The target was Protein TonB from Kingella.

Target sequence: MKNIALIFAAALALSACRATPKECTPKDIRPPKELHRPSLQYPSASQDVGDEGIVTLRFIVQPDGSVSDIQIARSSGHRRLDAAAQRNLRDTKFQPATCHGKPIAMRMHYSFTFELTDDS

Starting binder sequence: SVELPAGPLSDEDWDRLFDAILEEYGDRRDVLVAMPQLKPPTELVAWLFRGDERRPVELDIEERDGRLIIPIEIGPPQ

Every structure and every effect on binding described here was a computational prediction, not a measurement.

The first design changed the binder's L to E at position 32 and W to E at position 47. On neighboring strands, the leucine had rested against target F59, M108 and Y110, and the tryptophan against target I29 and P31. In the model, the pair appeared to leave the binder worse at binding than the start, and was dropped. The glutamate at 32 lost F59 and sat near the target's like-charged E34, while the one at 47 only grazed P31. Charge probably suited these greasy surfaces poorly.

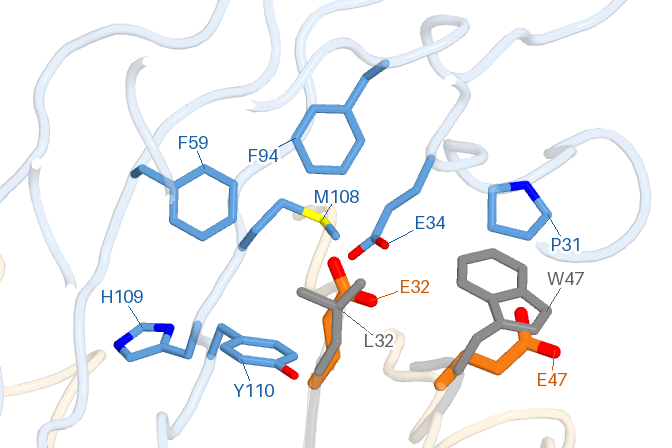
L to E at 32 and W to E at 47 near target P31, E34, M108 and Y110, with old side chains gray, new ones orange and target residues blue. Throughout, dashed lines are the polar contacts of just the one model drawn; a bond that most other predictions lack is treated as absent in the text.

Next came D to I at position 30 and P to I at position 36. The aspartate had hydrogen-bonded to target S111 and T113, and the proline had touched target I29 and M106. The predicted grip was about as firm as before, so the start stayed. Isoleucine at 30 lost T113 but kept the backbone pairing with S111 and leaned on Y110, perhaps a fair trade. Isoleucine at 36 reached only M106.

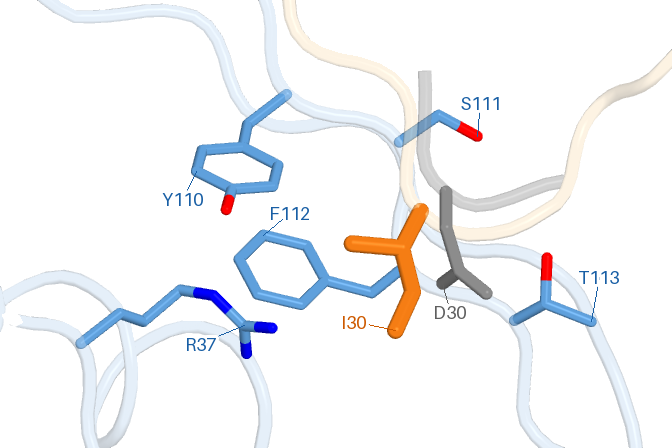
D to I at 30 near target Y110, S111 and T113.

The third design combined L to M at position 32, E to Y at position 43 and E to R at position 58. The leucine had met target F59, M108 and Y110, position 43 had grazed target P26, and position 58 had no lasting contact. Predicted affinity improved, making this the best design so far, and all three changes were carried forward. The methionine reached F94 in place of F59, the tyrosine settled against P26, and the arginine made no stable contact. A flexible, nonpolar chain may have fitted well at 32, though the changes shared the credit.

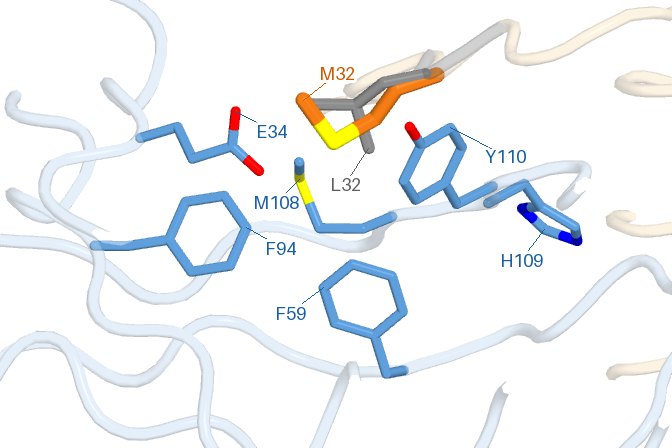
L to M at 32 near target F59, F94, M108 and Y110.

Then came M to P at position 35, Q to H at position 37 and W to A at position 47. The methionine had paired backbones with target R107 and touched H109, the glutamine had only brushed the target, and the tryptophan had covered target I29 and P31. Against the best design so far, the prediction was far worse. The binder shifted, with the histidine reaching target C24, P26 and I29 and the alanine holding nothing. Proline, which lacks a backbone NH, lost the R107 pairing and probably disrupted the strand.

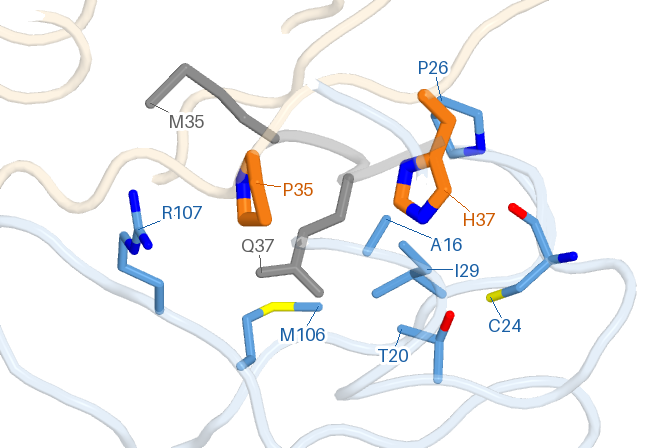
Q to H at 37 and M to P at 35 near target C24, P26, M106 and R107, with the old binder overlaid on the new pose.

Another design tried F to T at position 18, M to K at position 32 and V to Y at position 45. These had touched target T56 and H109, the target's F94, M108 and Y110 patch, and target P26, respectively. Predicted affinity was reduced. The threonine hydrogen-bonded to H109 but left T56, and the tyrosine kept P26. The lysine formed a salt bridge with target E34 but gave up F94 and M108, suggesting that even a complementary charge could not replace nonpolar contact there.

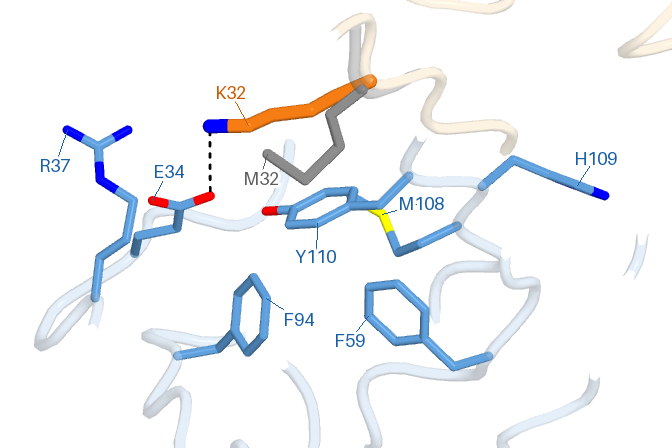
M to K at 32 near target E34, F94, M108 and Y110.

The sixth design changed R to A at position 29, a loop residue salt-bridged to target E115, and R to N at position 54, which had skimmed target P31. The computed verdict was a greatly impaired binder. The asparagine touched target K33, but the alanine held nothing, and binder R28 and D30 lost their backbone bonds to target S111. The salt bridge may have steadied this whole loop.

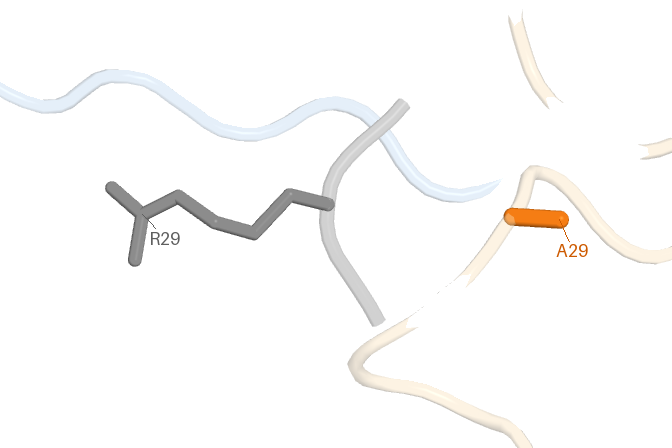
R to A at 29, with the old binder overlaid on the new pose and no target residue close enough to draw.

Next were F to Y at position 18, R to Y at position 29 and D to E at position 30. The old residues had engaged target T56 and H109, then E115, then S111 and T113. The model suggested these left the binder much worse at binding. Tyrosine at 18 added hydrogen bonds to S111, but the E115 bridge vanished, and the glutamate turned toward target R37 and Y110. Losing the hold on S111 and T113 at position 30, along with that bridge, probably outweighed the gains.

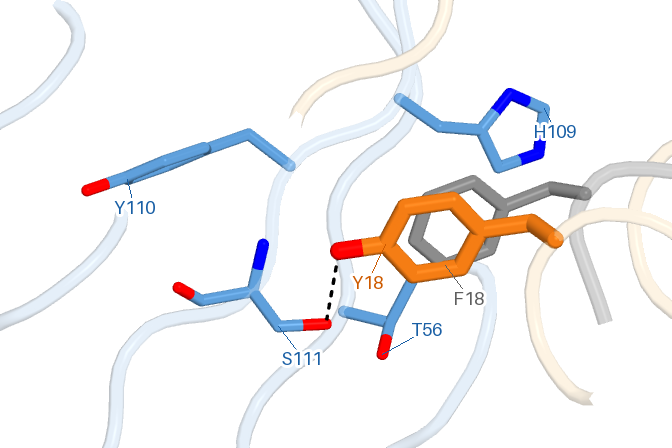
F to Y at 18 near target T56, H109 and S111.

The eighth design made D to Y at position 11 and M to F at position 32. The aspartate, on the helix, had touched target R58 and salt-bridged to R107, and the methionine had met target F94, M108 and Y110. This yielded a far weaker predicted grip than the best design so far. The R107 bridge and F94 contact disappeared, as did binder D30's bonds to target T113. The missing charge, the rigid ring at 32, or both could have been responsible.

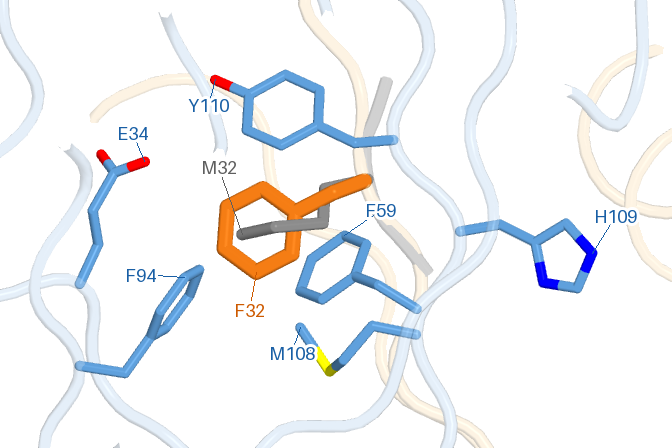
M to F at 32 near target F94, M108 and Y110.

Then came R to F at position 28 and D to Y at position 30. Both had bonded to target S111 through their backbones, the aspartate also held T113, and the arginine sat near the target's like-charged R74. Predicted affinity weakened sharply. The model could not place the binder reliably, so contacts offered no explanation.

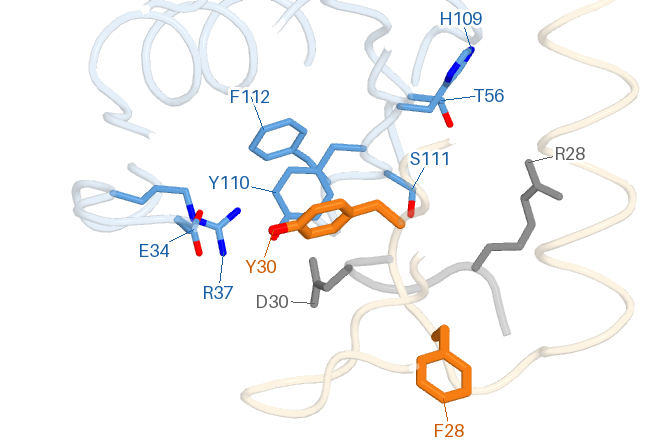
D to Y at 30 and R to F at 28 near target Y110, S111 and F112, with the variant overlaid on the earlier pose.

The tenth design paired F to Y at position 18 with D to E at position 19. The phenylalanine had lain against target T56 and H109, while the aspartate had scarcely reached target R74. The prediction roughly matched the best design so far, which stayed. The glutamate bridged to R74 and the tyrosine bonded to target S111, but binder R28 and V31 each lost a bond to that serine, perhaps cancelling the benefit. This also suggested that the tyrosine had not caused the seventh design's decline by itself.

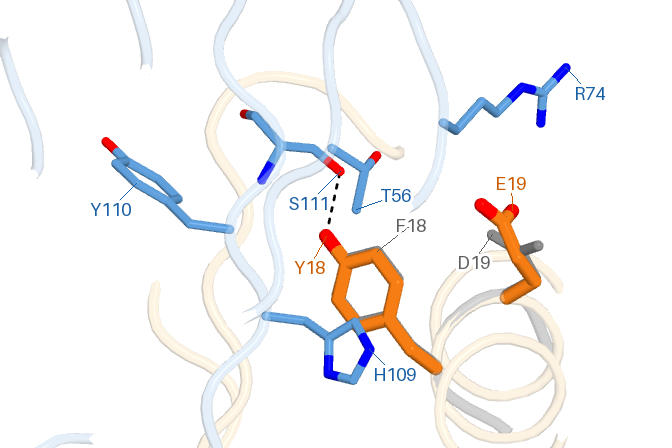
F to Y at 18 and D to E at 19 near target T56, R74, H109 and S111.

Next came R to Y at position 28, L to V at position 38 and F to W at position 49. Their old partners on the target were S111, then C24 and I29, then P31. Computed affinity was greatly reduced. The tyrosine made no lasting contact, the valine traded I29 for T25 and P26, and the tryptophan moved to target E34 and R37. Binder D30 also lost bonds to S111 and T113, so a disturbed loop was one plausible cause.

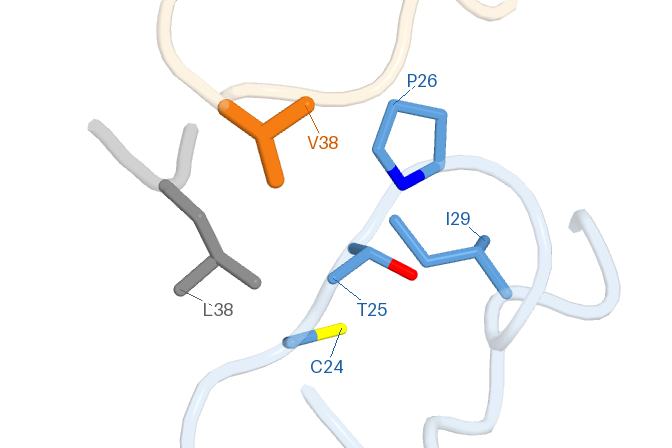
L to V at 38 near target C24, T25, P26 and I29.

Another design tried F to I at position 18, R to F at position 29 and Y to F at position 43. These had engaged target T56 and H109, E115, and P26, respectively. The predicted verdict was a severely impaired binder, with no trustworthy placement. The cause was unclear, although all three replacements of the arginine at 29 had accompanied steep declines.

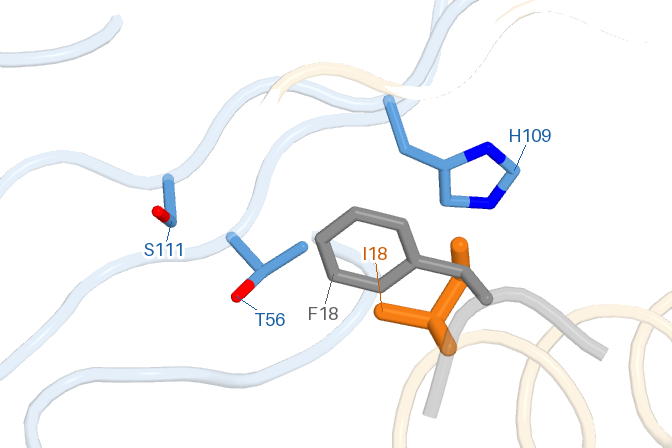
F to I at 18 near target T56, H109 and S111.

The thirteenth design made Q to P at position 37, Y to E at position 43 and R to K at position 54. The tyrosine had rested on target P26, while the glutamine had brushed target I60, A105 and R107, and the arginine P31. Modelled binding appeared no better or worse, and nothing was kept. The new residues made faint contact at most. Undoing the tyrosine at little apparent cost hinted that methionine at 32 had mattered more in the third design.

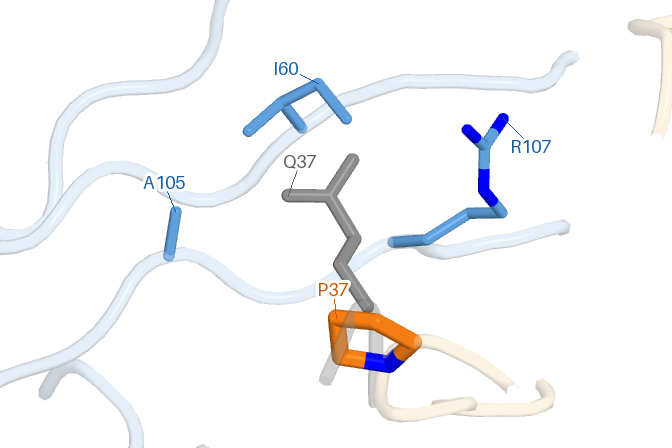
Q to P at 37 near target I60, A105 and R107.

Then came D to V at position 30, M to F at position 32 and W to Q at position 47. The old residues had held target S111 and T113, the F94, M108 and Y110 patch, and I29 and P31. The predicted grip was far looser, and the binder's placement was too uncertain to read contacts. Disturbing three contact sites together may have been too much.

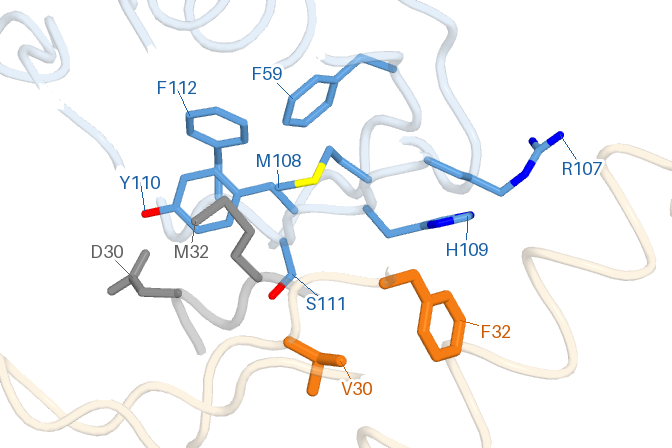
M to F at 32 and D to V at 30 near target M108, Y110 and S111, with the variant overlaid on the earlier pose.

The next changes were A to D at position 34, P to I at position 36 and F to V at position 49. The alanine had touched target P32, M106 and M108, the proline target I29 and M106, and the phenylalanine target P31. Predicted affinity stayed about level, so none was adopted. The aspartate kept all three partners, the isoleucine kept M106, and the valine lost contact. The ring at 49 therefore seemed dispensable.

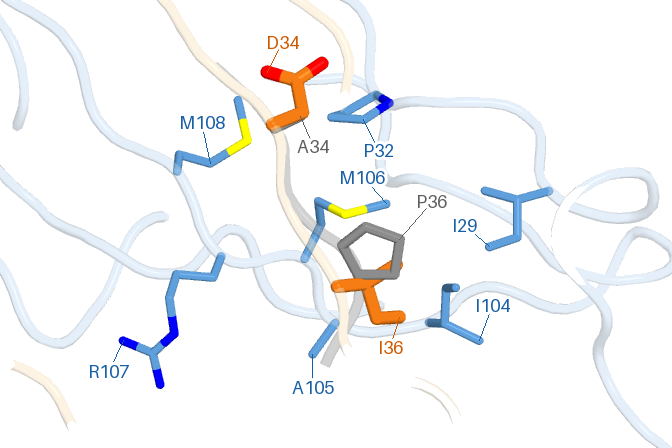
A to D at 34 and P to I at 36 near target I29, P32, M106 and M108.

The sixteenth design tried D to E at position 11, which had touched target R58 and bridged to R107, and F to N at position 18, which had met target T56 and H109. It was computed to be about equivalent to the best design so far, and was set aside. The glutamate bridged to both arginines, while the asparagine kept only H109. Preserving the negative charge may have offset the lost ring.

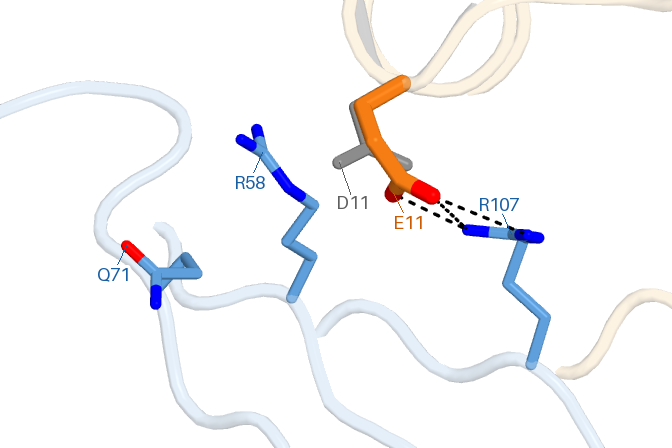
D to E at 11 near target R58 and R107.

Next were D to N at position 11, L to I at position 22 and A to V at position 34. The aspartate had engaged target R58 and R107, the leucine had grazed target S111, and the alanine had met target P32, M106 and M108. Predicted affinity fell. The valine kept those partners and the isoleucine made no lasting contact. The neutral asparagine lost the R107 bridge, and binder R29 lost its bridge to target E115, so weaker charge pairing was a likely contributor.

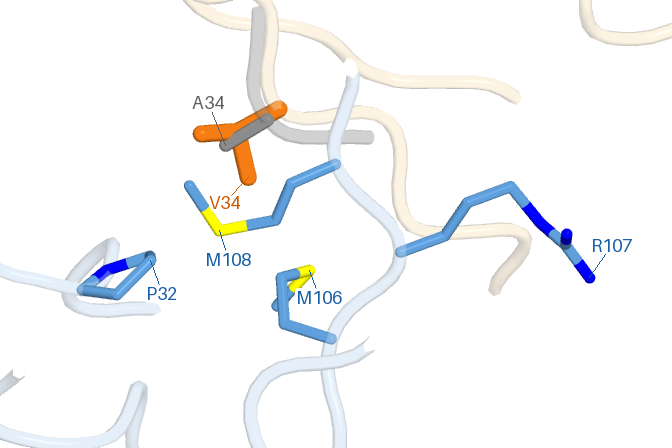
A to V at 34 near target P32, M106 and M108.

Then came M to F at position 35 and P to A at position 36. The methionine had paired backbones with target R107 and touched H109, and the proline had contacted target I29 and M106. The computed verdict was an improved binder, which became the best design so far with both changes kept. The phenylalanine preserved the pairing and lay against both R107 and H109, while the alanine retained M106. The ring probably suited those flat side chains, though neither change was tested alone.

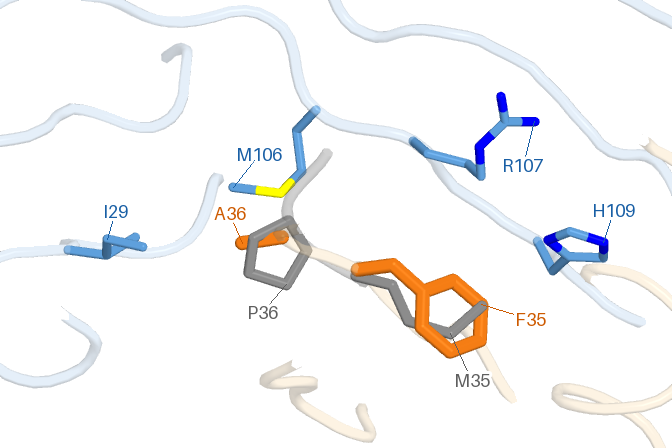
M to F at 35 and P to A at 36 near target I29, M106, R107 and H109.

Building on that came Y to E at position 43, F to Q at position 49 and R to L at position 54. By now the tyrosine had no lasting contact, and the other two touched target P31. In the model, binding appeared essentially unchanged, and the changes were not kept. The leucine maintained the P31 contact, the glutamine skimmed target P32, and the glutamate stayed clear. These positions seemed peripheral.

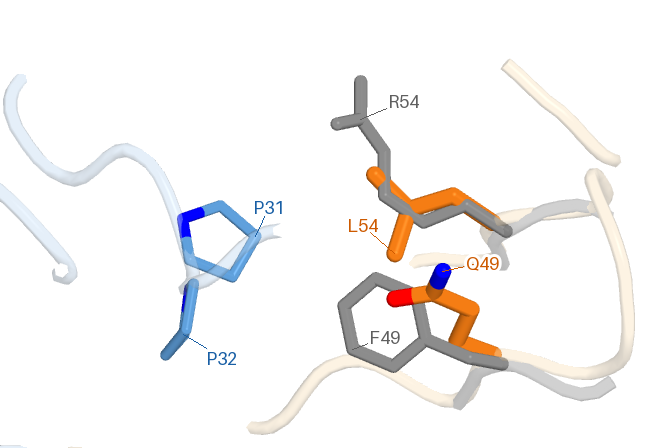
F to Q at 49 and R to L at 54 near target P31 and P32.

The best design overall was the eighteenth, predicted to bind far better than the start and with a confidently modelled interface. It carried L to M at 32, M to F at 35, P to A at 36, E to Y at 43 and E to R at 58.

Final binder sequence: SVELPAGPLSDEDWDRLFDAILEEYGDRRDVMVAFAQLKPPTYLVAWLFRGDERRPVRLDIEERDGRLIIPIEIGPPQ

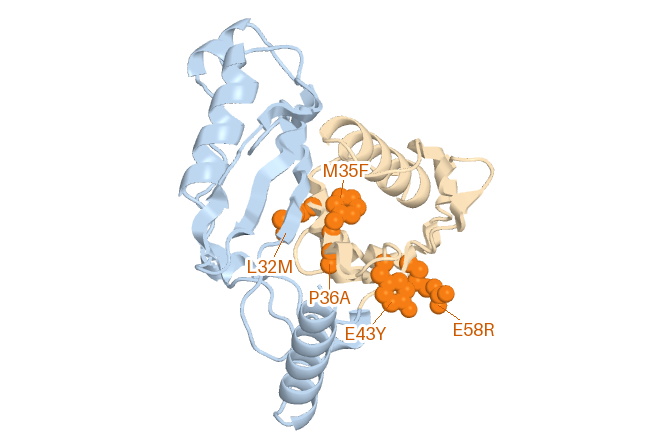
The final complex, with the target pale blue, the binder pale orange and side chains that differ from the start as orange spheres.

The predictions favored a binder whose strand, from position 30 to 35, paired its backbone with target S111, H109 and R107. Along it they preferred flexible, nonpolar methionine at 32 against target F94, M108 and Y110, and phenylalanine at 35 with alanine at 36. Around it they favored an acid at binder position 11 for target R58 and R107, arginine at 29 for target E115, and tryptophan at 47 over target I29 and P31. Aspartate at 30 bonded to target T113, though isoleucine was tolerated in one design, and positions 18, 43, 49 and 54 allowed some variety.

Because the changes came in groups, the warnings were inferences too. The predictions argued against a charge or an aromatic ring at 32, proline at 35, aromatic residues at 28, and giving up the acid at 11, the arginine at 29 or the tryptophan at 47.